This site on uracil phosphoribosyltransferase from Clostridia posed a mixed chemical problem: a nanobody had to cover aromatic and aliphatic side chains while accommodating the charges and polar backbone groups among them. Every structure and effect described here was computed, and none came from a binding experiment.

Target sequence: MKSVTVLQHPLAGNCLRTLRNRDTRVEEFRQAMYKLGVLLAVETTKDLRTEMDTVITPLDVEAKCPYVVDSRILLVPILRAGLGFLDSFLDVLPGARVAHIGISRDHVTLEARPYLDSVPGQPSDFDRVFVLDPMLATGNSSTKALEIIVNKGYAPGQIKLICAVAVKQGINQVHGKFPEVGIVTAVIDPKLNEKAYIVPGLGDAGDRLYLF

Starting nanobody: QVQLQESGGGLVQAGGSLRLSCTTSGFTRRILVDSWFRQAPGEEREFVGAIVWSVRITYYADSVKGRFTISRDNAKNTFYLQMNSLKTEDTAVYYCAAVEDESGGAADGGADIYWGQGTQVTVSS

This is the structural model for those sequences.
């Protein structure tokens, strides 16, 4: 089942305005990406299953409290830009484990290849996997990251891909190969330009976050 | 033309140490990532470790954490994999890789990764 969720929170608009503005300085850009990441994390986690615990309140009475076992959640930022959401997701899911994937183009074959992959080989340790990739443009690197995760035994249905900005082309590429992966994004922009940048977009998220 | 060349491989007893070197040349932009991979016979190439310079984070595969260290000497255009407490399971062809700073284009596929030719490491019991 192909699932695409577009965040409907009005404060996402404030964040996107700051991210899109070419004049936004790196400190403010990081803060806006962090805040957008919090809104995305709240949206992404709405369907998590809960367990029940009982605690004693300061009134010396029992309270039954549903809670999420966040240690069974894996966060996978796609380097570099995915690090812009990582702290937001960890603030919402402090017990989550983190693995990193870095993808670049093989200079000989021109195919997407990992330069870094720390995804655990024990998928039974996790209930959900949240892949953090702010810019879903062509979908090449996102699809390769998803292939790496799925090839280690993670089910596509337990994975969500989390974006700030996506275009239909990238969404279609991901769902063409992994129709069960949920996509959550703050906005869908209309197109890519000839250099495969998202338009109107926000430029290169990695460069704007890390001063390159 | 960009090239990477590994050296320092060889035969070593279990528990021993070995340092691999990767000399780089021909890059016209800075190197953003230095990585090491390995491939045992009949297996897929697997990630060993990387340092991502732009965020100054070093990553290692679980199987090598605490035993292997990546470092770089910018003056020599060389980065290293220091391998300590070697196990027979570490026997493989080791490949270095480098990711060059991107020249623009699609953020999700723009920067190029370049590979070395590989150097054999054999750990005897």
């Amino acid at each position: 089942m192909k699932s695409v969720t577009v965040l409907q929170h009005p404060l996402a608009g404030n964040c996107l305005r700051t991210l899109r503005n070419r004049d936004t300085r790196v400190e403010e850009f990081r803060q806006a990406m962090y805040k957008l990441g919090v809104l995305l994390a709240v949206e992404t986690t709405k369907d998590l299953r809960t367990e029940m615990d009982t605690v004693i309140t300061p009134l010396d009475v029992e309270a039954k409290c549903p809670y999420v076992v966040d240690s069974r959640i894996l966060l996978v930022p796609i380097l570099r830009a995915g690090l812009g959401f990582l702290d937001s997701f960890l603030d919402v899911l402090p017990g989550a484990r983190v693995a990193h994937i870095g993808i670049s183009r093989d200079h000989v074959t021109l195919e997407a290849r990992p330069y870094l992959d720390s995804v655990p080989g024990q998928p039974s340790d996790f209930d959900r996997v949240f892949v953090l990739d702010p810019m879903l443009a062509t979908g090449n690197s996102s699809t390769k990251a998803l292939e790496i995760i799925v090839n280690k035994g993670y089910a596509p249905g337990q994975i969500k891909l989390i974006c700030a900005v996506a275009v239909k082309q990238g969404i279609n590429q991901v769902h063409g190969k992994f129709p069960e992966v949920g996509i959550v994004t703050a906005v869908i922009d209309p197109k890519l330009n000839e250099k495969a940048y998202i338009v109107p977009g926000l430029g290169d998220a990695g460069d704007r976050l890390y001063l390159f | 033309q960009v090239q990477l060349q590994e050296s320092g491989g060889g035969l070593v007893q279990a528990g021993g140490s070995l340092r691999l070197s990767c000399t780089t040349s021909g890059f016209t932009r800075r190197i953003l990532v230095d990585s090491w991979f390995r491939q045992a016979p009949g297996e897929e190439r697997e990630f060993v470790g990387a340092i991502v310079w732009s965020v100054r984070i070093t990553y290692y595969a679980d199987s090598v954490k605490g035993r292997f260290t990546i470092s770089r000497d910018n003056a020599k255009n060389t980065f290293y994999l220091q391998m300590n407490s070697l196990k027979t399971e570490d026997t493989a062809v080791y490949y270095c890789a480098a990711v060059e700073d991107e020249s623009g284009g699609a953020a999700d596929g723009g920067a190029d990764i370049y590979w070395g030719q590989g150097t054999q490491v054999t750990v005897s019991s």

Numbering ran sequentially along each chain, not by an antibody scheme. In the starting model, the binder's CDR1, CDR2 and framework surrounded target Y115 and L116, while CDR3 lay along target R105 to H107. All mutations were made in the binder, and each variant was built on and compared with the running best.

## Variant 1

V to Y at position 55, with G to W at position 109, lowered predicted affinity. Binder V55 had rested against target L83 and Y210, and G109 had grazed target R105 and S141. The variant could not be placed reliably. Either aromatic might have crowded the interface, and the starting design was retained.

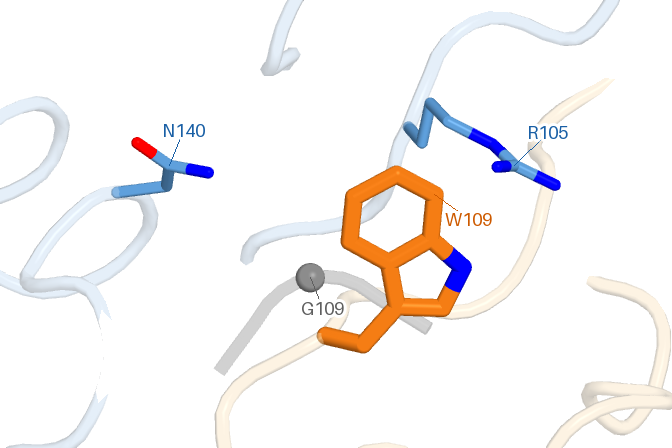
G to W at position 109 near target R105 and N140, with the old side chain gray, the new one orange and target residues blue. Throughout, dashed lines are the polar contacts of just the one model drawn; the discussion ignores those that don't recur across predictions.

## Variant 2

A to S at position 106 gave a predicted gain and became the running best. The alanine had brushed target K195 and Y197, whereas the serine lightly touched target D204. Binder A111 also gained a backbone hydrogen bond to target S104, suggesting that the benefit came from a small adjustment of CDR3.

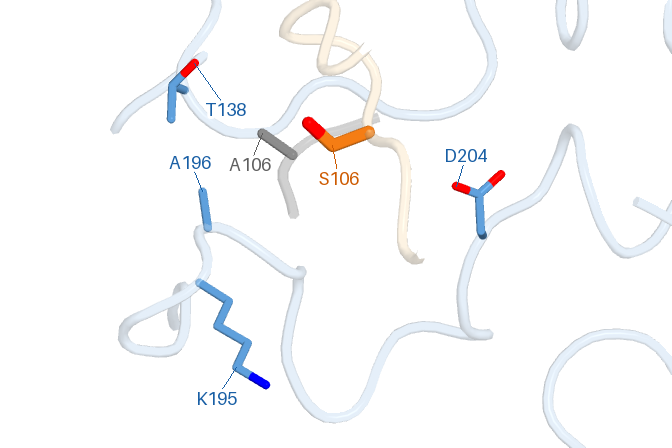
A to S at position 106, with target T138, K195, A196 and D204.

## Variant 3

W to L at position 53 and S to E at position 106 were together predicted to diminish binding. Binder W53 had made no lasting contact, and S106 had lain near target D204. No dependable pose emerged. Repulsion between glutamate and D204 was plausible, but could not be separated from the loss of tryptophan.

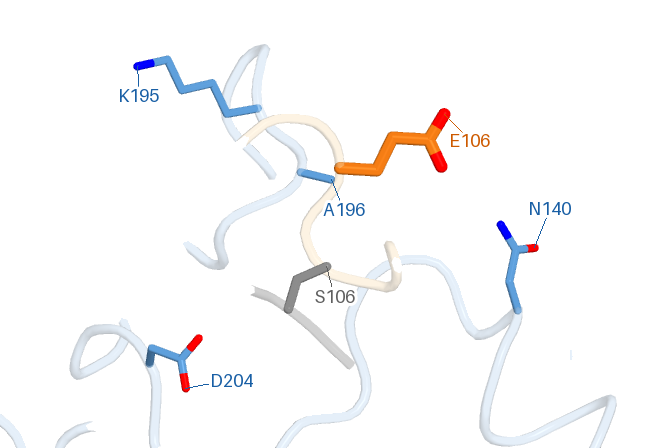
S to E at position 106, laid onto the earlier pose, with target N140, K195, A196 and D204.

## Variant 4

A to P at position 107, with I to L at position 113, raised predicted affinity sharply, and both were carried forward. Proline settled against target Y197, where alanine had lacked a steady partner, and may also have stiffened the loop. Leucine kept the backbone hydrogen bonds to target R105 and H107 but gave up isoleucine's packing against target D106 and Y115. Neither mutation could be credited alone.

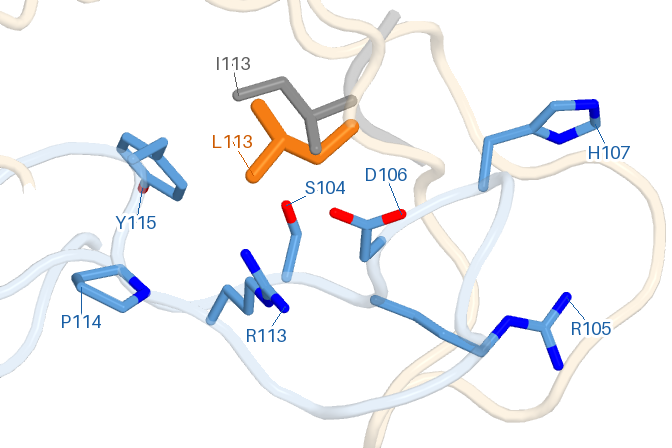
I to L at position 113, with target S104 to H107 and R113 to Y115.

## Variant 5

L to F at position 32 and S to G at position 35 produced a large predicted loss. Binder residue 32 left target F212 for R80 and Y115, while glycine lacked the hydroxyl that had bonded to the backbone of target Y115. The nanobody shifted, and a new salt bridge from its D101 to target R80 apparently did not offset lost contacts with target L116 and D117.

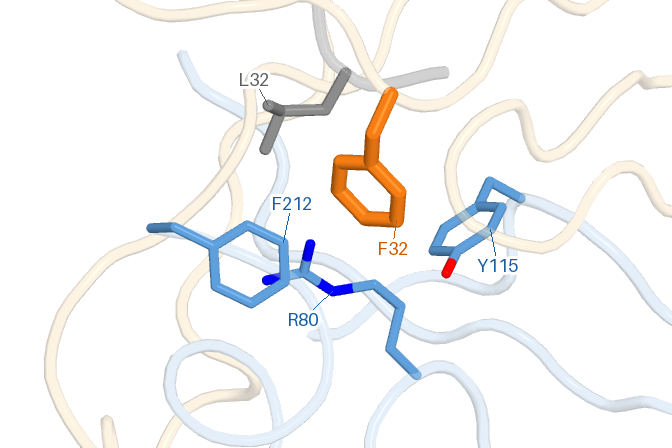
L to F at position 32, with target R80, Y115 and F212.

## Variant 6

S to F at position 54 was predicted to be severely damaging. Serine had fitted against target R80 and F212. Phenylalanine reached target L79, R80, L83 and Y115, but the pose moved and binder S35 and F37 lost hold of Y115. The ring probably could not fit without displacing the rest of the interface.

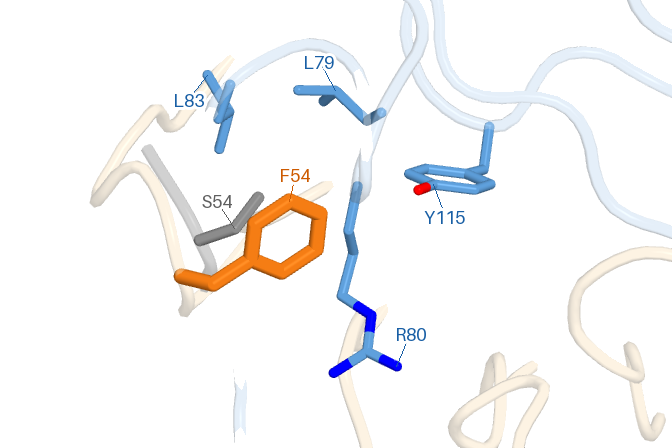
S to F at position 54, with the old binder laid onto the new pose beside target L79, R80, L83 and Y115.

## Variant 7

L to I at position 32 left predicted affinity essentially unchanged and was not adopted. Leucine's contact with target F212 disappeared with nothing in its place, suggesting that it had contributed little.

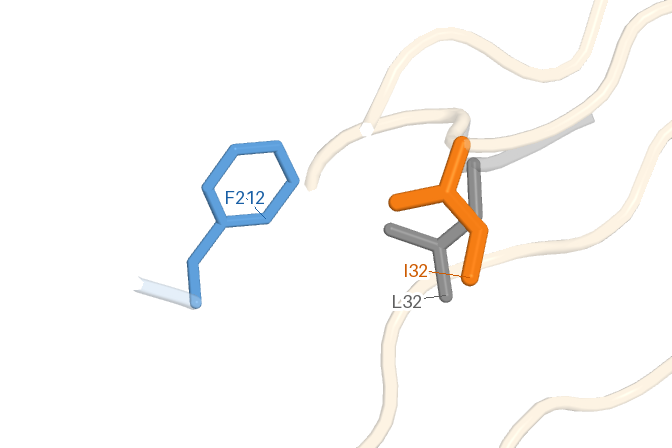
L to I at position 32, with target F212.

## Variant 8

D to P at position 108 was predicted to be tolerated, without displacing the running best. Aspartate had touched and hydrogen-bonded to target T138, whereas proline leaned on target Y197. The nonpolar contact seemed roughly to repay the lost polar one.

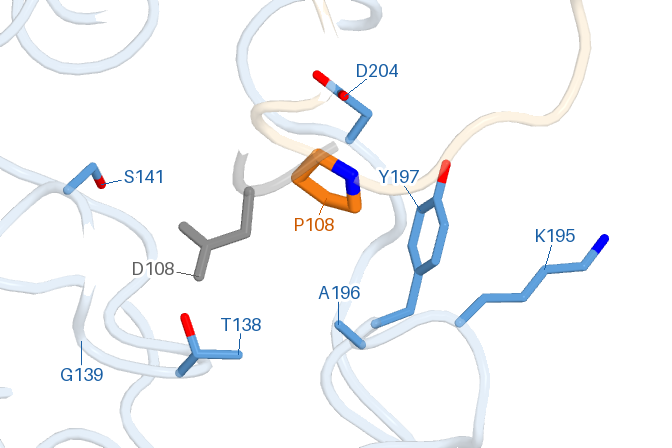
D to P at position 108, with target residues including T138, G139, Y197 and D204.

## Variant 9

With R to I at position 30, predicted affinity fell. Arginine had lain against target F212, which the shorter, branched isoleucine apparently could not reach. Binder S54 also lost its contact with target R80.

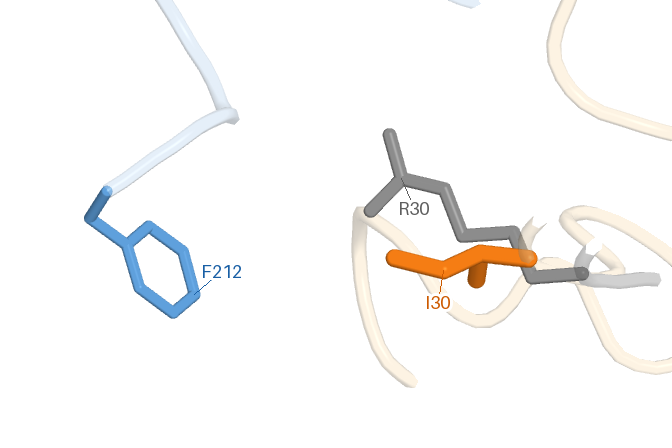
R to I at position 30, with target F212.

## Variant 10

L to W at position 113 was far inferior by the score. Leucine's backbone had paired with that of target R105 and H107, but the variant had no trustworthy placement. Since both isoleucine and leucine supported this pairing, the indole was probably too bulky to allow it.

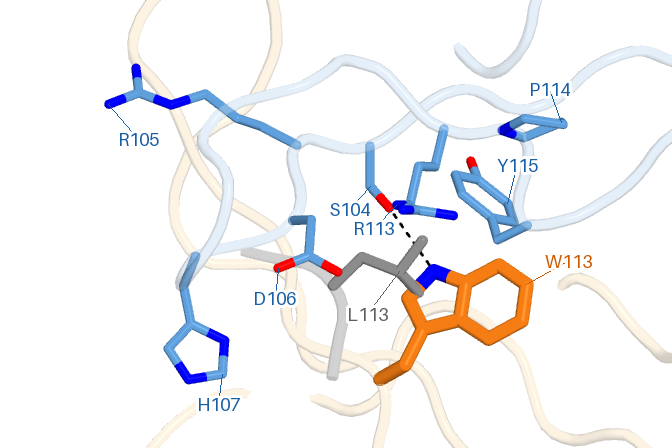
L to W at position 113, with target S104 to H107 and R113 to Y115.

## Variant 11

S to L at position 54, with V to L at position 99, was predicted to diminish binding greatly. Binder residue 54 exchanged target R80 and F212 for Y210, and residue 99 kept target Y115 but lost S104. Binder V55 lost target Y210, and binder R30 and L32 left F212. This again suggested limited room at position 54, although the other mutation could have contributed.

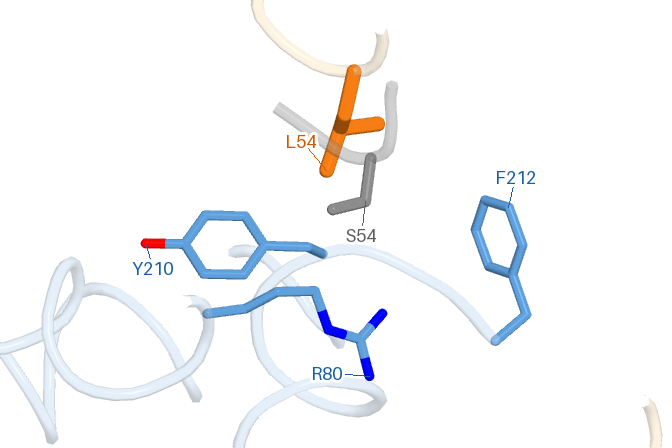
S to L at position 54, with target R80, Y210 and F212.

## Variant 12

Y to L at position 114 caused a steep fall in predicted affinity. Tyrosine had both packed against and hydrogen-bonded to target H107. With leucine, no convincing complex was modelled, suggesting that hydrophobicity alone was insufficient here.

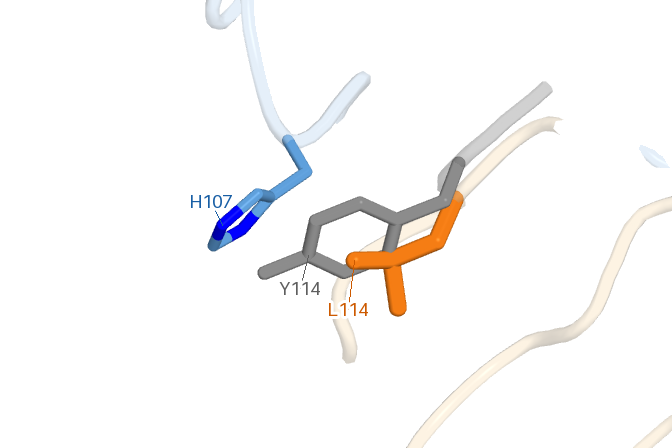
Y to L at position 114, with target H107.

## Variant 13

Y to K at position 114 brought a large predicted loss. The pose was again uncertain. Lysine could donate hydrogen bonds but, like leucine, offered no flat ring, so both results pointed to a need for tyrosine's shape beside target H107.

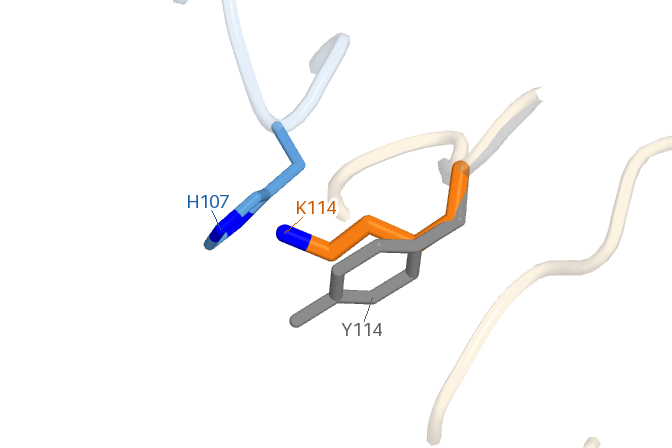
Y to K at position 114, laid onto the earlier pose, with target H107.

## Variant 14

R to E at position 30, with S to N at position 35, was inferior by the score. Glutamate still touched target F212, and asparagine still bonded to the backbone of target Y115. Despite new contacts elsewhere, binder F37 lost target Y115, and binder F47 lost target L116 and D117. The larger asparagine may have pushed the framework away, though the charge reversal could also have mattered.

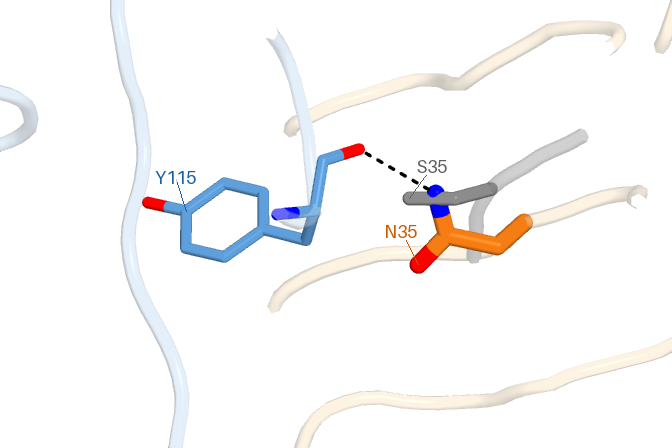
S to N at position 35, with target Y115.

## Variant 15

S to D at position 103 made no appreciable difference to predicted binding and was not kept. Neither residue engaged the target consistently, as would be expected of a side chain facing solvent.

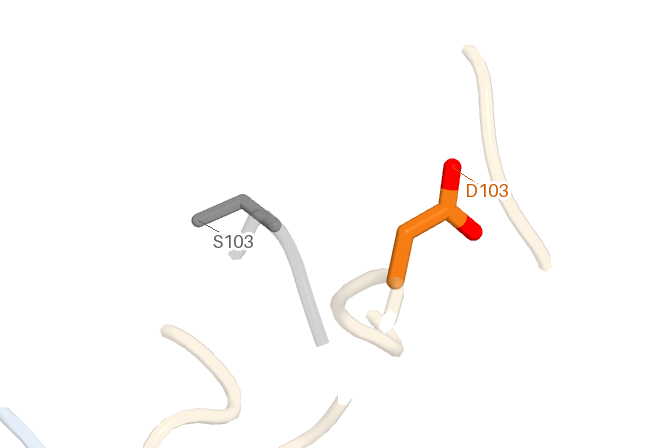
S to D at position 103, with the old binder laid onto the new pose and no target residue close enough to draw.

## Variant 16

V to I at position 55 and I to S at position 57 were predicted to boost binding, giving a new running best. Binder I55 kept valine's partners, target L83 and Y210, and its extra carbon may have filled that hydrophobic patch better. Neither residue at position 57 made steady contact. The unchanged contacts did not reveal which mutation helped.

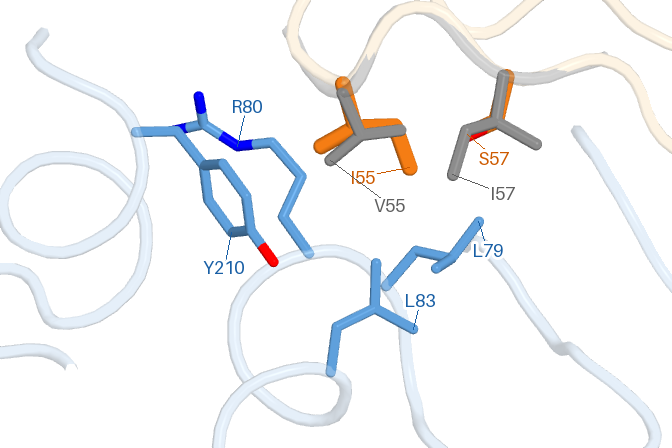
V to I at position 55 and I to S at position 57, with target L79, R80, L83 and Y210.

## Variant 17

S to G at position 35, with G to P at position 109, sharply lowered predicted affinity. The hydrogen bond to target Y115 vanished, while proline only skimmed target R105, as glycine had, and N140. In the shifted pose, binder F37 and F47 lost contacts along target Y115 to D117, and binder R30 approached the like charge of target R80. Losing S35 was a plausible cause, but was never tested alone.

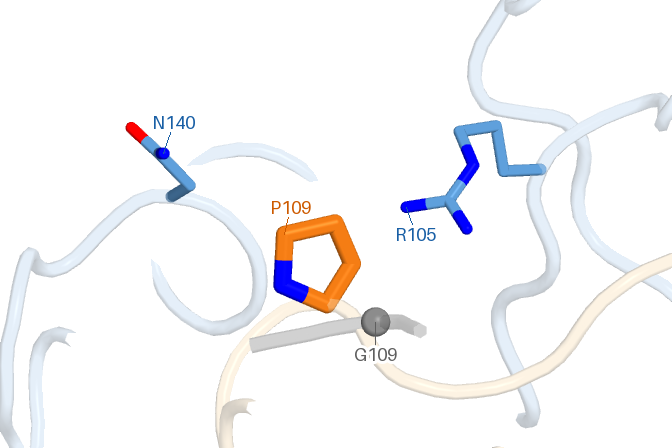
G to P at position 109, with target R105 and N140.

## Variant 18

S to M at position 35 and Y to D at position 59 were predicted to be highly damaging. Methionine lost the bond to target Y115, and aspartate, short and charged, abandoned tyrosine's contacts with target L79, H100 and L116. The nanobody moved, separating its F37 from target Y115 and its A50 from target L116. Either mutation could have been responsible.

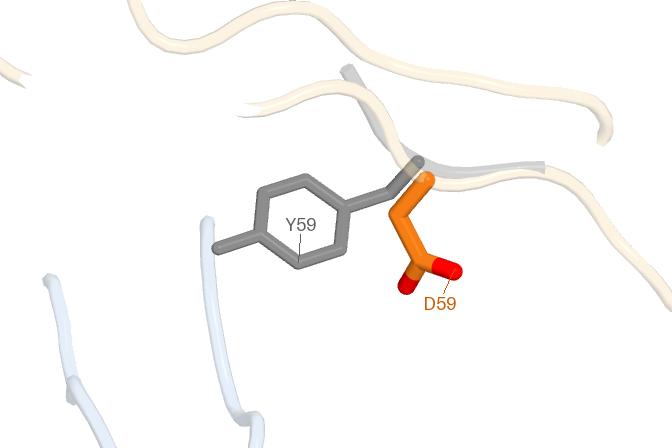
Y to D at position 59, with the old binder laid onto the new pose and no target residue close enough to draw.

## The final design

Variant 16 was the overall best, with predicted binding far above that of the start. It carried V to I at position 55, I to S at position 57, A to S at position 106, A to P at position 107 and I to L at position 113.

Final sequence: QVQLQESGGGLVQAGGSLRLSCTTSGFTRRILVDSWFRQAPGEEREFVGAIVWSIRSTYYADSVKGRFTISRDNAKNTFYLQMNSLKTEDTAVYYCAAVEDESGGSPDGGADLYWGQGTQVTVSS

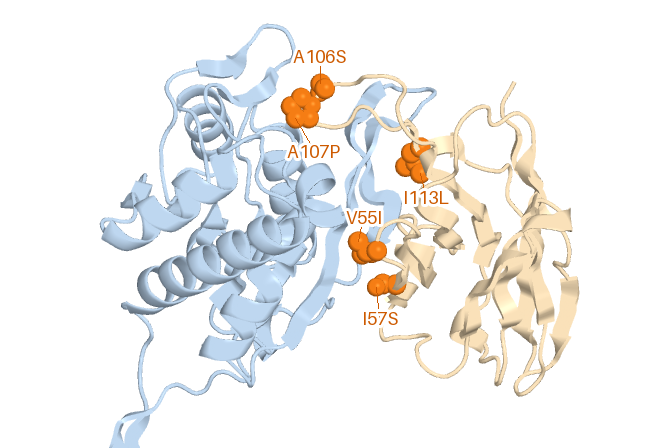
The final complex, with the target pale blue, the binder pale orange and side chains that differ from the start as orange spheres.

## What the target favored

The predictions favored a CDR3 whose A111 and L113 paired backbone to backbone with the target stretch from R105 to H107. Alongside them, acidic binder D112 met target R105, aromatic Y114 engaged target H107, and W115 bonded to target D106. The best loop also had a small serine at 106 and a proline at 107 against target Y197.

Around target Y115 and L116, the models favored a small hydrogen-bonding side chain at binder position 35, surrounded by hydrophobic or aromatic V33, F37, F47, A50, Y59 and V99. They also preferred binder R30 beside target F212, a small residue at 54, and an aliphatic one at 55 against target L83 and Y210. Binder positions 32, 103 and 108 tolerated the single mutations tried.

The predictions argued against bulk at binder positions 54 and 113 and against replacing R30 or Y114. On the weaker evidence of paired mutations, they also disfavored changing S35, Y59 or G109, or placing an acid at 106. New contacts never brought a predicted gain when the pose shifted to make them.